# Shaping a nanobody against a nucleotidyltransferase domain

Our target was a nucleotidyltransferase domain-containing protein from a Chloroflexaceae bacterium.

Target sequence: MMVQVQYNFEYILAQNKALRPPLQEQRRARRARYDEARQLARDGAALLKAQFGIERVLLVGSLLHFEQFRLNSNINLAVWGLNSRDYVRAAHALQRFGSDILFDLGMMEQADPYLQMALEIEGLEL

Starting nanobody: QVQLVESGGGLVQAGGSLRLSCAASRSDVSFSLMGWYRQAPGKQRELVADIFSSGRTNYADSVKGRFTIARDNAKNTAYLQMNSLKPEDTAVYYCNAVIEPPSSRALWGQGTQVTVSS

Every structure here was computed, and every statement about binding is a prediction from a modeled interface, not a measurement.

## CDR2 and the helix around target Asp43

We began with F52M/S54D, numbering each chain sequentially. In the parent, meaning the best design so far, binder Phe52 rested against target Asp43, Leu47 and Phe97, while Ser54 touched Gln39 and hydrogen-bonded to Asp43. Predicted affinity fell sharply, and no reliable pose emerged. A carboxylate beside Asp43 was probably repelled, and losing the ring may also have hurt.

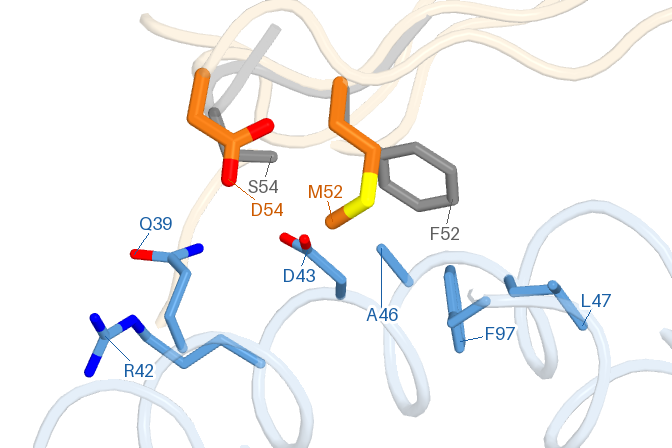
F52M/S54D laid onto the parent's pose, old side chains gray and new ones orange, with target Asp43, Leu47 and Phe97 in blue. In every panel, a dashed line is a polar contact in that particular model; some don't hold up in repeat predictions, and the text doesn't count them.

Next came R56M/S104A. Binder Arg56 had formed a salt bridge with target Asp43, leaned on Phe97 and hydrogen-bonded to its backbone; binder Ser104 had hydrogen-bonded to target Lys49. The result was a large predicted loss. The binder could not be placed with confidence, plausibly because neither new side chain could supply those polar bonds.

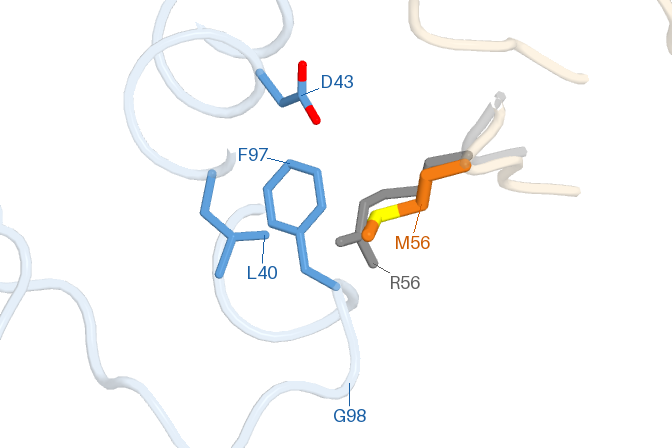
R56M beside target Leu40, Asp43 and Phe97.

S54D/S104T changed the binder serines that bonded to target Asp43 and Lys49. This candidate came out far behind in the prediction, its pose uncertain. Threonine kept a hydroxyl, so charge repulsion at 54 was again a suspect, though neither change was tested alone.

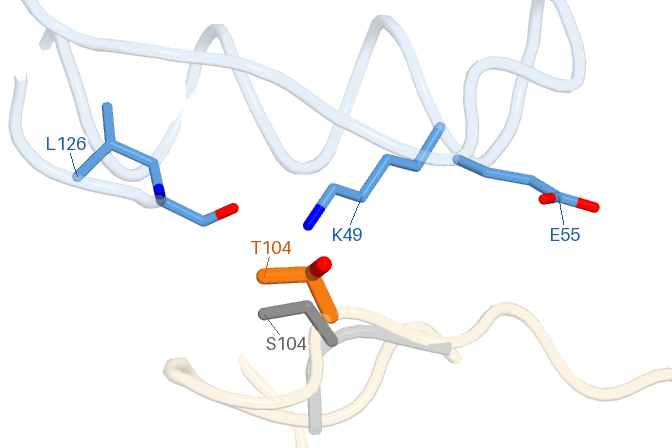
S104T laid onto the parent's pose, near target Lys49, Glu55 and Leu126.

With F52K/R56I, both binder residues that lay against target Phe97 were replaced. The pair was expected to reduce affinity greatly, and gave no dependable pose. Lysine presumably suited the greasy Leu47 and Phe97 surface poorly, while isoleucine offered Asp43 no charge.

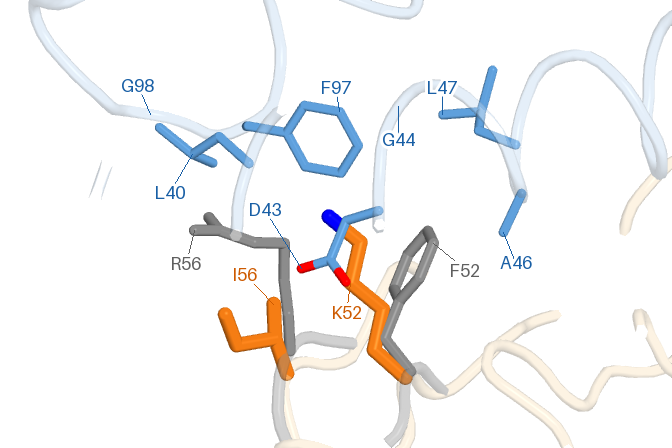
F52K/R56I laid onto the parent's pose, with target Asp43, Leu47 and Phe97.

In L33N/R56A, the binder gave up a CDR1 leucine touching target Ala46, along with the arginine paired with Asp43. Predicted affinity dropped steeply. Without a trustworthy pose, we could only infer that a polar amide and a small methyl group failed to replace those contacts.

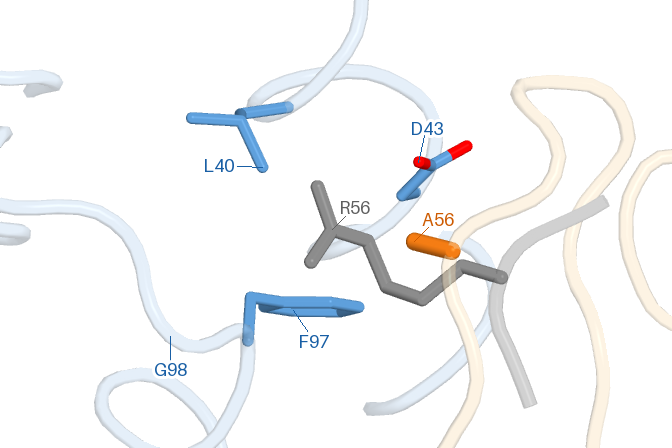
R56A near target Leu40, Asp43 and Phe97.

What about R56I/N96I? It replaced the same arginine and binder Asn96, which only grazed target Ala50. These changes were predicted to destabilize the complex severely, leaving its geometry unresolved. Every uncharged replacement at 56 had now fared badly, suggesting a need for a long, positive hydrogen-bond donor, although each had a companion change.

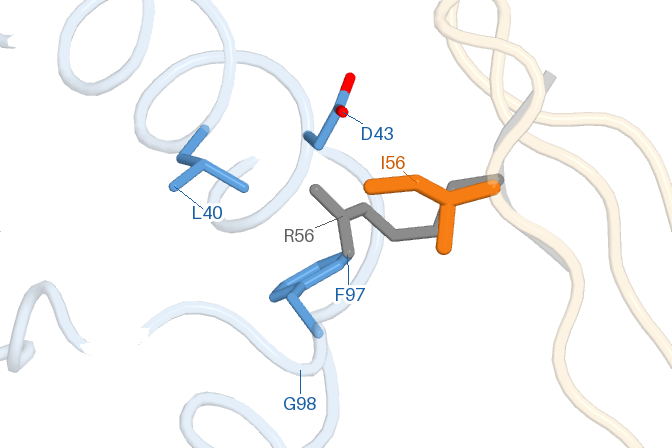
R56I facing target Leu40, Asp43 and Phe97.

## CDR1 and CDR3 around target Ala46 and Lys49

S104T/A106M altered binder residues beside target Lys49: the serine had bonded to it, and the alanine had brushed it. The prediction showed a large loss and no settled pose. Added bulk may have crowded the loop against the lysine. The starting design remained the parent.

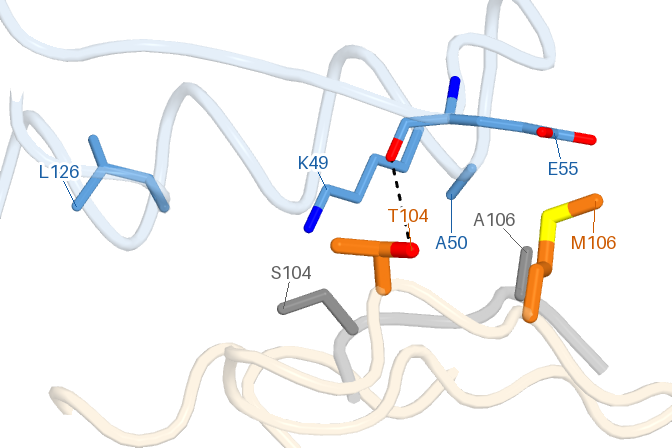
S104T/A106M with target Lys49, Ala50 and Glu55.

Then came S32G/S103G. Binder Ser32 had scarcely reached target Ala46, and Ser103 had no lasting partner. This candidate came out ahead in the prediction and became the parent. Neither glycine made steady contact with the target, so the contacts did not explain the gain; extra backbone freedom was one possibility.

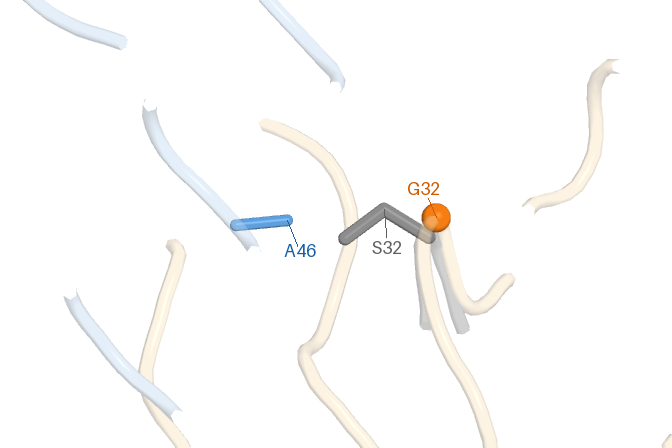
S32G beside target Ala46.

P101Y/P102T replaced neighboring CDR3 prolines, of which only Pro101 had a steady contact, with target Leu126. Predicted affinity rose, and both changes were carried forward. Tyr101 kept that contact and hydrogen-bonded to target Arg42, while Thr102 made a backbone hydrogen bond to Lys49.

The pose also shifted. Binder Phe52 reached target Ala46, Ser53 bonded to Gln39, and Ile99 gained a backbone bond to Lys49. Meanwhile, binder Leu33 drew back from Ala46, and Ser104 lost its side-chain hold on Lys49. Removing the rigid prolines probably let the loop settle differently.

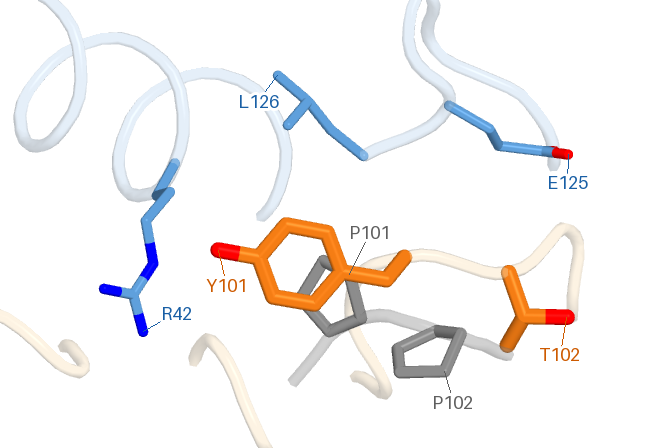
P101Y/P102T with target Arg42, Glu125 and Leu126.

L33Y/G103S/R105G followed. In the parent, binder Leu33 skimmed target Ala46 and Ala50, Gly103 made a backbone bond to Glu125, and Arg105 formed a salt bridge with Glu55. A predicted gain made this the new parent. Tyr33 settled against Ala50, and the restored Ser103 lay against the target's own Arg56 while hydrogen-bonding to Glu125. Gly105 hardly met target Ile54 and Glu55. Closer packing or a freer loop may have outweighed the lost salt bridge.

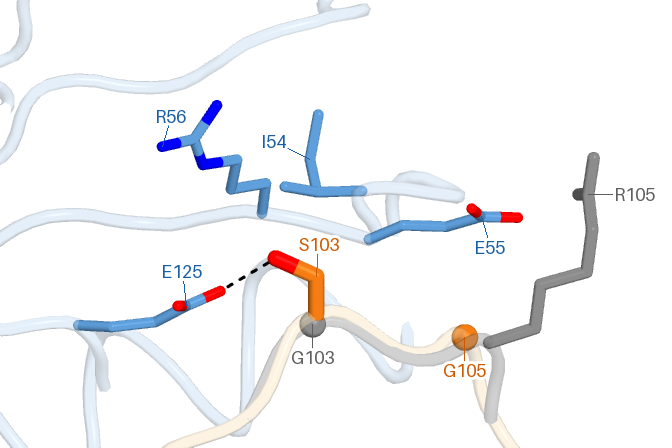
G103S/R105G near target Ile54, Glu55, Arg56 and Glu125.

## The patch at target Leu47 and Phe97

F52W/S104D changed the binder ring covering target Asp43, Ala46, Leu47 and Phe97, and the serine now bonded backbone to backbone with target Glu55. The candidate came out behind in the prediction. Trp52 missed Phe97, and Asp104 made its backbone bond to Lys49 instead. Backbone bonds linking binder Ser54 to Asp43 and Ile99 to Lys49 disappeared. Perhaps the larger ring fitted poorly, or the aspartate was repelled by Glu55.

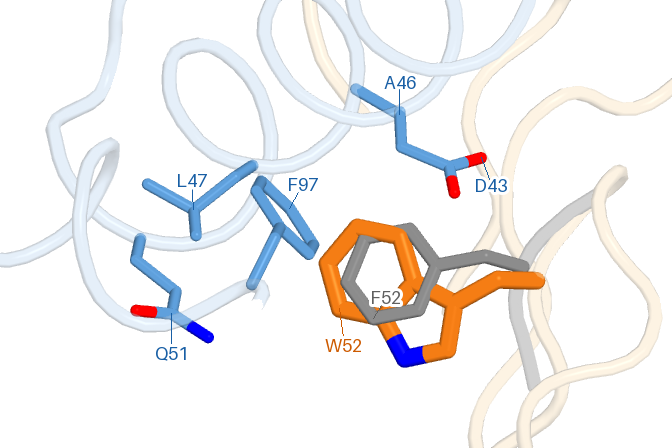
F52W among target Asp43, Ala46, Leu47 and Phe97.

F52I/S103R replaced that same phenylalanine and the binder serine touching target Arg56 and Glu125. Predicted affinity fell a long way. Ile52 touched only Asp43, and Arg103 formed a salt bridge with Glu125 but sat near the like-charged target Arg56. Binder Asp50 gained a hydrogen bond to target Gln51, yet binder Arg56 lost its salt bridge, and the Ser54 and Ile99 backbone bonds went again. Isoleucine seemed unable to cover the patch as a flat ring did.

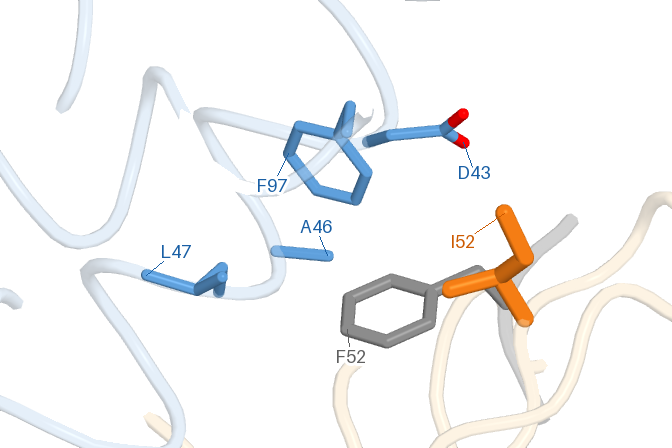
F52I among target Asp43, Ala46, Leu47 and Phe97.

R56K/S103D exchanged the binder arginine that held target Asp43 and Phe97, and the serine bonded to Glu125. Predicted affinity was essentially unchanged, so the parent stayed. Lys56 lost the salt bridge but still lay against Phe97 and bonded to its backbone. Asp103 touched target Arg56, close to the like-charged Glu125, and a backbone bond to Lys49 passed from binder Ile99 to Ser104. Holding Phe97 may therefore have mattered more than bridging to Asp43.

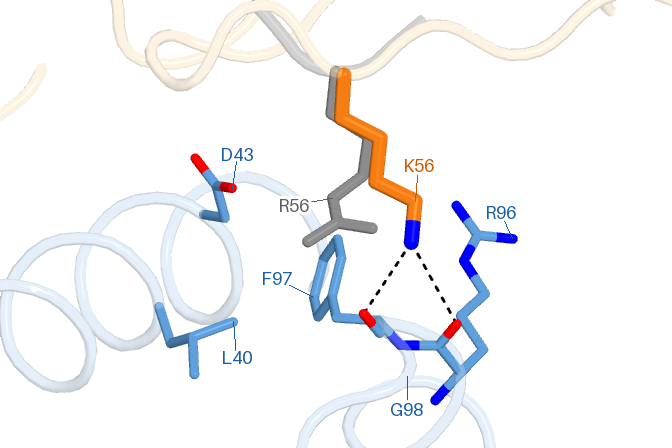
R56K beside target Asp43, Arg96 and Phe97.

## The stretch from target Lys49 to Glu55

In Y33R/T102F/G105Q, the outgoing binder tyrosine had rested on target Ala50, the threonine had made a backbone bond to Lys49, and the glycine had grazed Ile54 and Glu55. The combination was predicted to destabilize the complex greatly. No credible pose remained to show why, but a charge against Ala50 or extra bulk in CDR3 could have been responsible.

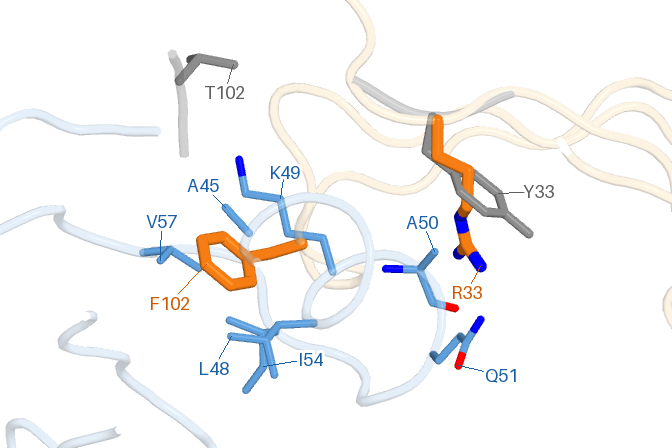
Y33R/T102F laid onto the parent's pose, near target Lys49, Ala50 and Ile54.

S103T/G105T put threonines in place of the binder serine beside target Arg56 and Glu125 and the glycine near Glu55. The prediction came out about level, and the parent was kept. Both threonines touched Glu55, and Thr103 retained the serine's contacts while adding a backbone bond to Glu125. Binder Val98 lost its contact with target Ala46, possibly offsetting those additions.

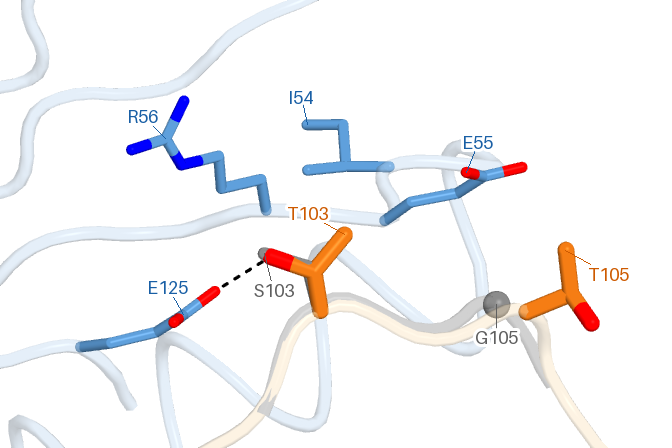
S103T/G105T with target Ile54, Glu55, Arg56 and Glu125.

## The interface as a whole

The best design carried S32G/L33Y/P101Y/P102T/R105G and came out far ahead of the start in the prediction, with a confidently modeled interface.

Final sequence: QVQLVESGGGLVQAGGSLRLSCAASRSDVSFGYMGWYRQAPGKQRELVADIFSSGRTNYADSVKGRFTIARDNAKNTAYLQMNSLKPEDTAVYYCNAVIEYTSSGALWGQGTQVTVSS

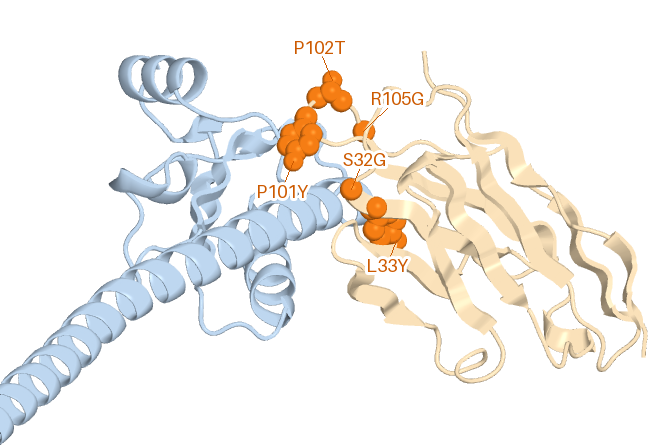
The final complex, target pale blue and binder pale orange, with side chains that differ from the start as orange spheres.

So what did the predictions favor? In CDR2, they favored phenylalanine at 52 over target Leu47 and Phe97, serines at 53 and 54 beside Gln39 and Asp43, and arginine or lysine at 56 reaching the Phe97 backbone. Binder Tyr33 and Val98 supplied packing around target Ala50.

In CDR3, they favored a loop without the prolines, with backbone bonds from 99 and 102 to target Lys49 and from 104 to Glu55. Binder Glu100 formed a salt bridge with target Arg42, Tyr101 spanned Arg42 and Leu126, and a small polar residue suited 103.

The predictions argued against an acid at 54, an uncharged residue at 56, replacing Phe52, and asparagine or arginine at 33. Because changes always came in combination, each of those warnings remained an inference.